Interface mutations in a minibinder against deoxyribose-phosphate aldolase

The starting design was a 65-residue minibinder modelled against a largely helical patch of deoxyribose-phosphate aldolase. All structures and binding outcomes described here were computed, and none was measured.

Target sequence: MIDHTLLKPNATEDDIRKLCEEAKKYGFASVCVNPAYVALASKLLRGTGVKVCTVVGFPLGATTTTTKVIETRDAIANGATEIDMVINVGALKSGNNALVKRDIEEVVEAARGRAIVKVILETSLLTDEEKVRACLLSKYAGAHFVKTATGFGPGGATVEDVALMRKTVGNEMGVKASGGIRDLKTARAMIDAGATRIGASASVAIVTGSNITKSDY

Starting binder sequence: MSSIYTANDALRLLRRLRRLGVVDEEEFDIFFDDIVNSGYSDPERIDYLYKLIKSMMEKYEKKNQ

Here is the predicted structure of the unmutated complex.
């Protein structure tokens, strides 16, 4: 249930190799890497059951629909089977539901039959009304998960947001909690609130019971 | 007062109306937008929209018996 994440811009190939080794050792659901590392991660994880997740329109969500589609197709061609796209936050705040929904629909269509799609809401920038509306737009655009944070915004996952997202999307859609999850207690609280996936850079600390006070994600 | 029906209830039924051809794409978009804009803040409007959509479905079902 953990997406073992390394998205910092200075990540090296050796950092990706270590990430993949940890994911195999601890049996994580995926590694989540920047698009430039999808092919490397896919090669390293071939035959292991660990999935490759990457990001689209990340972290701002403010690029064009066409660009998000191209990023999705490229990532899948390189071996990604999970796509974490960022919602167009500005369009959502502008009340442009059609653009928000179209972005998601087109990414879902580009991924159909090959990858699941998770929509990052960036919840720390949203009101509760906007969180609910974004969840509904994501669900009815055909996404597989709604996800809390990019890790690059002003705040991370909260139990309250996960619970609101779960309530909104019902029992059939996934909810991914991400951003600032650094220990088992916090991860368990998110699961209890309704999360079915956890995005973390501190994943080894979470599963081994170690505490860390600082992580990039 | 609390609504019995949710935004999900209304949206699921609306999608069924579109599949059956009872609403066209313009009508679908208008209902869809109203529901998602009301989903957090206006449970009474959600209830009203659900019942309206439900009545359109019932009329279709009687006509096509």
């Amino acid at each position: 249930m953990i997406d073992h994440t390394l998205l910092k811009p200075n990540a090296t190939e050796d950092d990706i190799r270590k990430l993949c080794e940890e994911a195999k050792k601890y049996g994580f659901a995926s590694v989540c890497v920047n698009p430039a590392y999808v092919a490397l991660a896919s090669k390293l994880l071939r035959g292991t059951g660990v999935k490759v997740c990457t990001v689209v329109g990340f972290p701002l969500g403010a690029t064009t629909t066409t660009t998000k589609v191209i990023e999705t197709r490229d990532a899948i061609a390189n071996g990604a089977t999970e796509i974490d796209m960022v919602i167009n936050v500005g369009a959502l705040k502008s009340g442009n539901n059609a653009l928000v929904k179209r972005d998601i629909e087109e990414v879902v269509e580009a991924a159909r039959g090959r990858a699941i799609v998770k929509v990052i809401l960036e919840t720390s920038l949203l009101t509760d009304e906007e969180k609910v509306r974004a969840c509904l737009l994501s669900k009815y655009a055909g996404a597989h998960f709604v996800k809390t944070a990019t890790g690059f915004g002003p705040g991370g996952a909260t139990v309250e947001d996960v619970a609101l997202m779960r309530k909104t999307v019902g029992n059939e859609m996934g909810v991914k909690a991400s951003g600032g999850i650094r220990d088992l207690k916090t991860a368990r609280a998110m699961i209890d609130a309704g999360a079915t996936r956890i995005g973390a850079s501190a994943s080894v600390a979470i599963v081994t019971g170690s505490n860390i006070t600082k992580s990039d994600y | 007062m609390s609504s019995i029906y949710t935004a999900n209830d209304a949206l699921r039924l609306l999608r069924r109306l579109r599949r059956l051809g009872v609403v066209d794409e313009e009508e679908f978009d208008i209902f869809f937008d109203d529901i998602v804009n009301s989903g957090y803040s206006d449970p009474e409007r959600i209830d009203y929209l659900y019942k309206l959509i439900k009545s359109m479905m019932e009329k279709y079902e009687k006509k096509n018996q």

The binder's first helix lay against target L136 and Y140 through A7, L11 and R15, while N8 hydrogen-bonded to target K139, Y140 and the backbone of T168. On the second helix, F32 contacted target K101, L137 and Y140, V36 rested on R133 and L136, and D33 and N37 hydrogen-bonded to N97. In the following loop, binder Y40 covered target D128, E129 and V132. Each candidate was compared with the working design, the best one up to that point. Residues numbered above 65 always belong to the target.

1. Under M1S+I4L+F32M+D42N, interaction with the target was predicted to be favoured. Whereas I4 in the first helix had made no steady contact, L4 reached target K167 and T168, and S1 grazed K167. M32 kept the contact with K101 but gave up those with L137 and Y140, which V36 and R12, respectively, now touched. Position 42 stayed off the interface. The added packing at position 4 may have helped, although no mutation was tested alone. All four entered the working design.

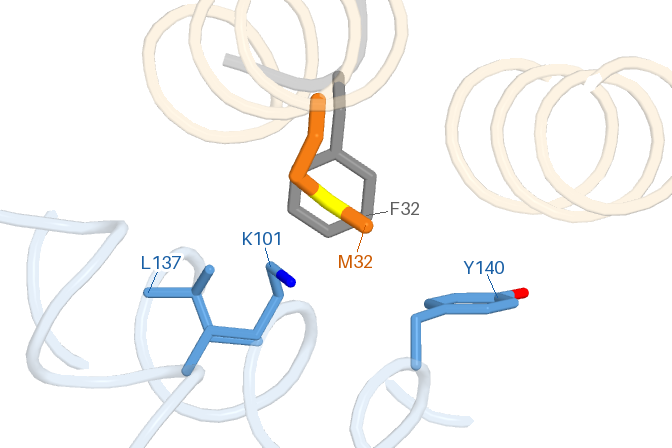
F32M beside target K101, L137 and Y140, with the old side chain in gray, the new one in orange and target residues in blue. Only one of the repeated predictions is pictured each time, with dashes for its possible hydrogen bonds; the description keeps to bonds found in a majority of the models.

2. With L11Q+M32L+N37A+Y40S, binding was likely to be far poorer, and no reliable placement on the target emerged. Glutamine put a polar group where L11 had met target L136 and Y140, alanine could not reproduce the N37 hydrogen bond to N97, and serine lacked the ring that had covered D128, E129 and V132. Any of these, or the branched leucine facing K101, could have contributed. The candidate was dropped.

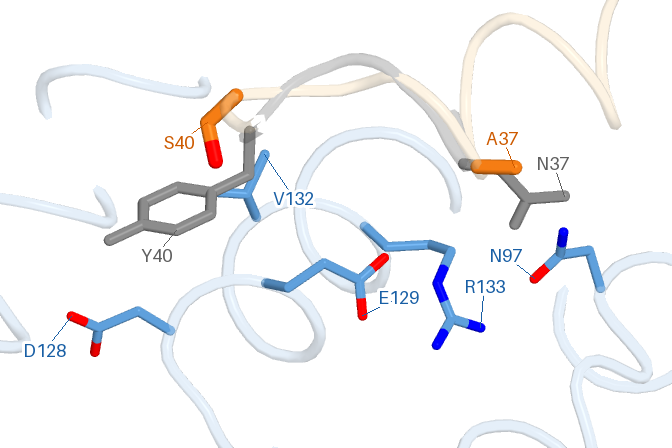
Y40S and N37A, laid onto the earlier design's pose, with target N97, D128, E129, V132 and R133.

3. The computed binding call for L4R+L11V+R12Q+R15K was a large loss. All four mutations lay in the first helix. R4 and Q12 made no steady contact, the shorter V11 kept target Y140 but no longer reached L136, and K15 only brushed Y140. N8 also lost its bond to the T168 backbone. The helix appeared to have loosened along its length, and the working design was retained.

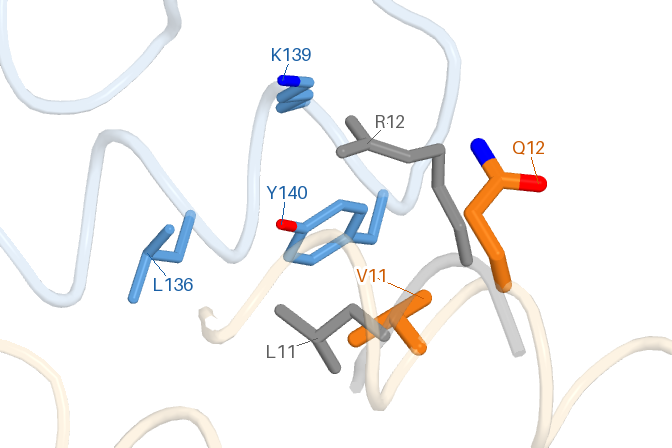
L11V and R12Q with target L136, K139 and Y140.

4. Under S1T+N8T+D29N+N37D, the predicted interaction was strongly disfavoured, and the binder could not be placed with confidence. The amide of N8, able both to donate and to accept hydrogen bonds, had sat among target K139, Y140 and T168, and the shorter threonine probably could not span them. N37D put a charge on a partner of target N97, while S1 and D29 had been marginal contacts. N8T was a plausible but unisolated cause, and none of the mutations was kept.

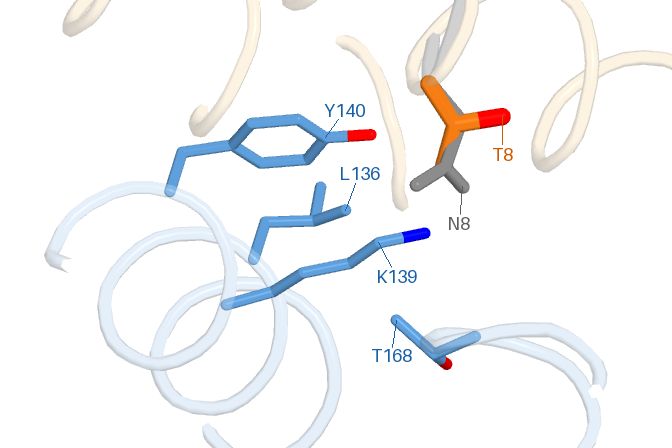
N8T, laid onto the earlier design's pose, with target L136, K139, Y140 and T168.

5. With G39A alone, binding was predicted to be better. At the end of the second helix, glycine had lightly touched target V132, and alanine lightly touched both V132 and L136. The methyl group suited these nonpolar neighbours, and alanine's greater preference for helices may also have steadied the backbone. G39A joined the working design.

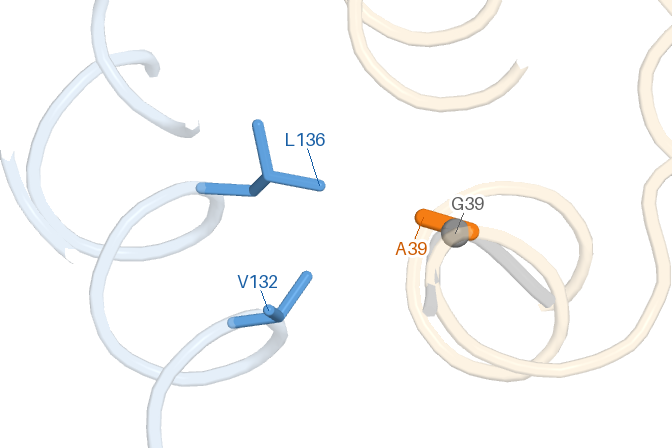
G39A with target V132 and L136.

6. For L11E+R18N+D29A+D33E, the modelled call was a large loss. E11 stayed against target Y140 but lost L136, a poor partner for a carboxylate, and N8 and R12 stopped packing on Y140. E33 preserved the hydrogen bond to N97, N18 removed a positive charge near K101, and position 29 had no steady contact either way. Charge at the formerly nonpolar position 11 seemed the likeliest problem. The working design stood.

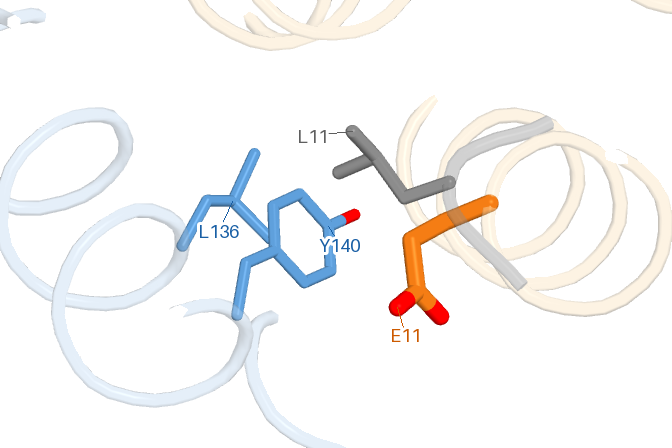
L11E with target L136 and Y140.

7. Under V36Q, interaction was predicted to be heavily disfavoured, with no dependable binding arrangement found. V36 had occupied the middle of the second helix's contact face, against target N97, R133, L136 and L137. A longer, polar side chain probably fitted badly beside the leucines and would have been costly to shield from water. Valine was retained.

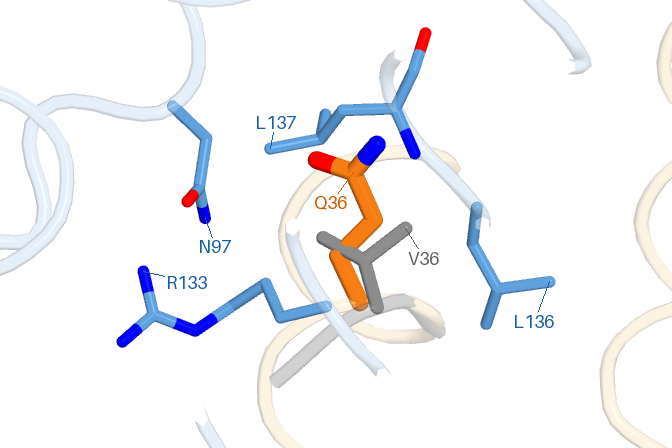
V36Q, laid onto the earlier design's pose, with target N97, R133, L136 and L137.

8. With S1E+L4H+L11W+R12W, binding was expected to be poorer. E1, H4 and W12 made no steady contact, so the L4 packing on target V132 and K167 disappeared. W11 touched Y140 but not L136, and N8 lost its hydrogen bond to K139. Larger hydrophobic side chains had not improved the fit of the first helix, suggesting that shape mattered as well as polarity. The candidate was set aside.

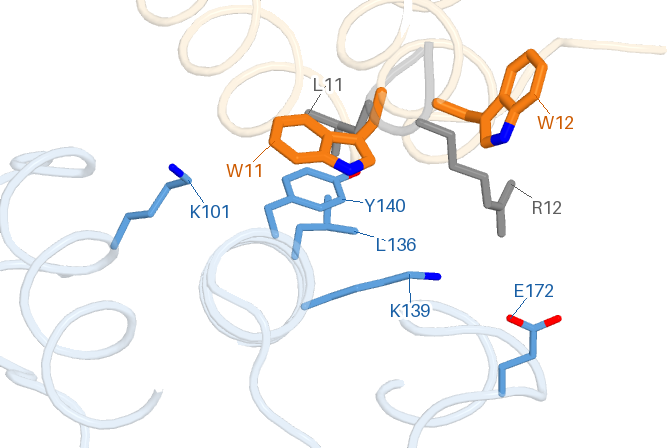
L11W and R12W with target K101, L136, K139, Y140 and E172.

9. The predicted call for Y40F was essentially no change. Phenylalanine covered target D128, E129 and V132 just as tyrosine had, implying that the ring supplied the useful contact and the hydroxyl added little. The working design kept Y40.

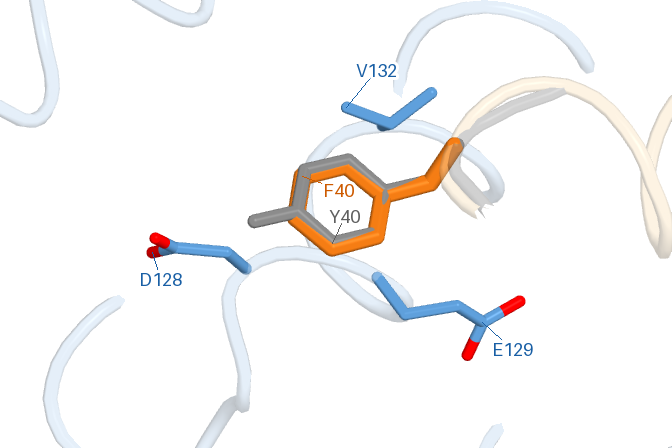
Y40F with target D128, E129 and V132.

10. Under L4T+R12D+R15Q+D33S, the computed interaction was about the same. T4 lost the leucine's contacts and Q15 only grazed target Y140. However, D12 hydrogen-bonded to Y140 and removed the positive charge near K139, S33 still bonded to N97, and R18 formed a salt bridge with target E105. Gains and losses may have cancelled. The mutations were not carried forward.

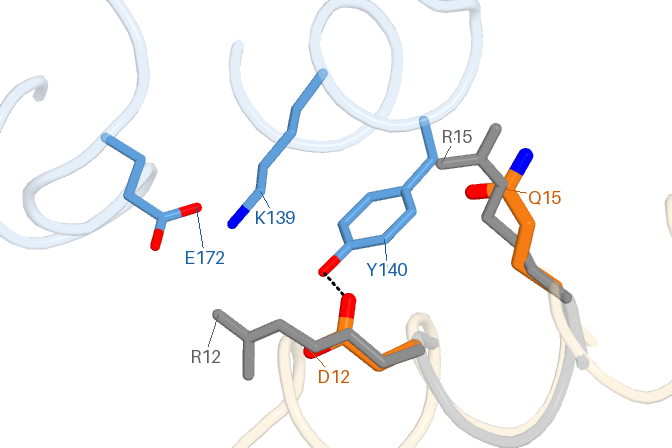
R12D and R15Q with target K139, Y140 and E172.

11. With L4V+R15H+D33N+Y40R, binding was likely to be much poorer. V4 touched target T168 in place of V132 and K167, H15 still lay on Y140, and N33 still bonded to N97. R40 kept the tyrosine's partners and added a salt bridge to D128, while N8 stopped packing on Y140. These contacts did not explain so large a predicted drop, although a flexible arginine may have replaced the ring poorly. The candidate was rejected.

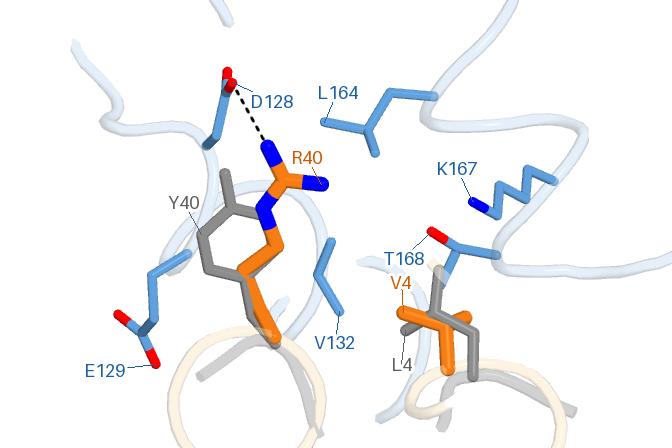
Y40R and L4V with target D128, E129, V132, L164, K167 and T168.

12. The modelled call for F28Y was little or no change. This second-helix residue went from brushing target K101 to brushing Y140, and binder D29 gained a salt bridge with K101. Position 28 appeared too peripheral for an added hydroxyl to matter, and F28 was kept.

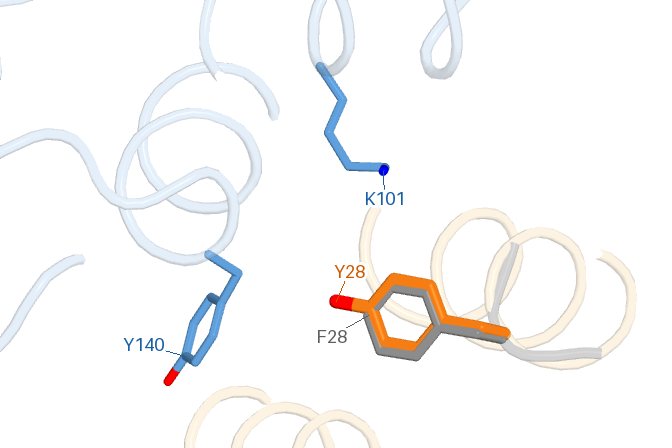
F28Y with target K101 and Y140.

13. Under Y40N, interaction was predicted to be strongly disfavoured. The smaller asparagine touched target E129 and V132 but no longer D128. Elsewhere, L4 lost K167 and N8 stopped packing on Y140, while M32 gained L137 and Y140, suggesting that the binder had shifted. Together with Y40F, this pointed to a need for a broad aromatic surface in the loop. Tyrosine remained.

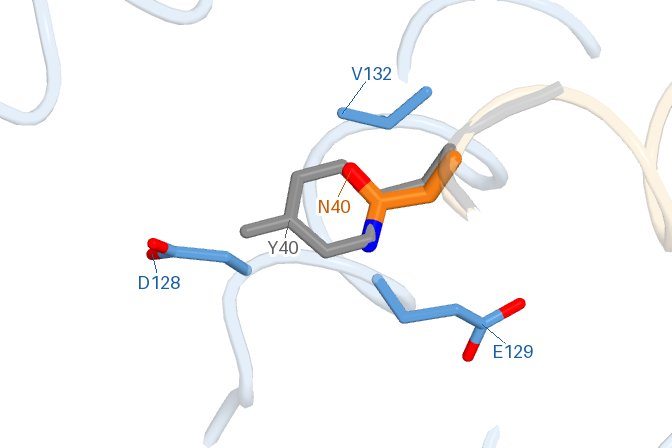
Y40N with target D128, E129 and V132.

14. With L11E on its own, binding was expected to be far poorer. Glutamate again kept target Y140 and lost L136. N8 lost its hydrogen bond to K139 and L4 left K167, and new hydrogen bonds from A7 and R15 to Y140 did not compensate. This mutation was thus enough to produce a loss like that of candidate 6, probably by placing a charge in a hydrophobic contact. Leucine was retained.

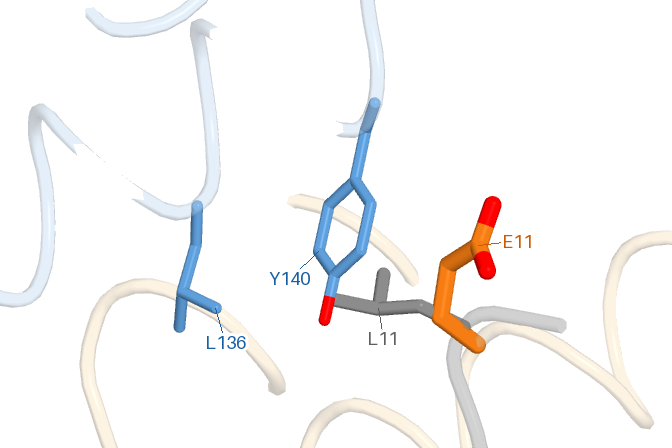
L11E with target L136 and Y140.

15. The computed call for R12S was essentially no change. Serine exchanged the arginine's packing on target Y140 for a hydrogen bond and removed the like charge beside K139. Either that repulsion was weak or relieving it only offset the lost packing. The working design was left as it was.

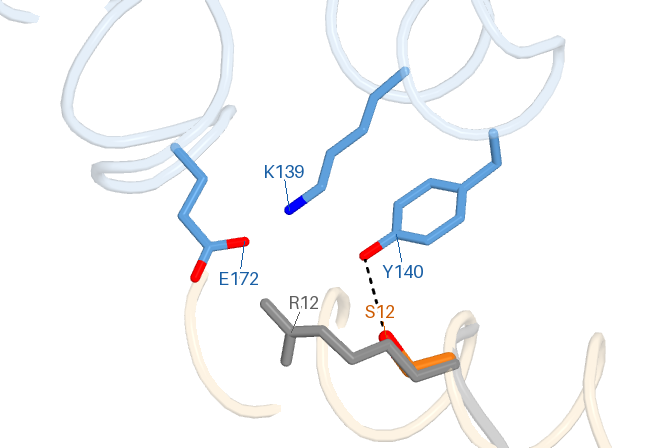
R12S with target K139, Y140 and E172.

The best design overall was candidate 5, carrying M1S+I4L+F32M+G39A+D42N. It had a confidently modelled interface and was predicted to bind far better than the starting design.

Final binder sequence: SSSLYTANDALRLLRRLRRLGVVDEEEFDIFMDDIVNSAYSNPERIDYLYKLIKSMMEKYEKKNQ

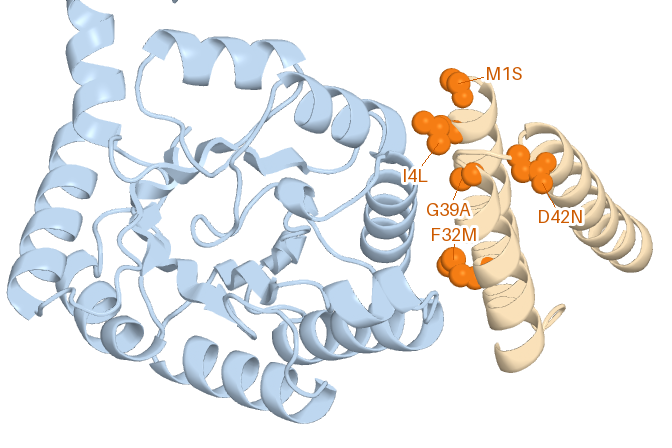
The final complex, with the target in pale blue, the binder in pale orange and the side chains that differ from the start as orange spheres.

For this target, the predictions favoured a hydrophobic centre built around target L136, with binder leucine at position 11 bridging to Y140 and a compact valine at 36 reaching L137 and R133. They also favoured an aromatic ring, tyrosine or phenylalanine, at 40 over target D128, E129 and V132, and alanine over glycine at 39. Asparagine at 8 and hydrogen-bonding side chains at 33 and 37 supplied the polar contacts, while leucine at 4 and methionine at 32 added edge packing, although none of these was tested alone. Positions 12 and 28 tolerated their single mutations. The changes to avoid were a charge at 11, a longer polar side chain at 36 and loss of the ring at 40. Every other replacement of L11 also came with a predicted loss, and added salt bridges or hydrogen bonds did not make up for disturbing these central contacts.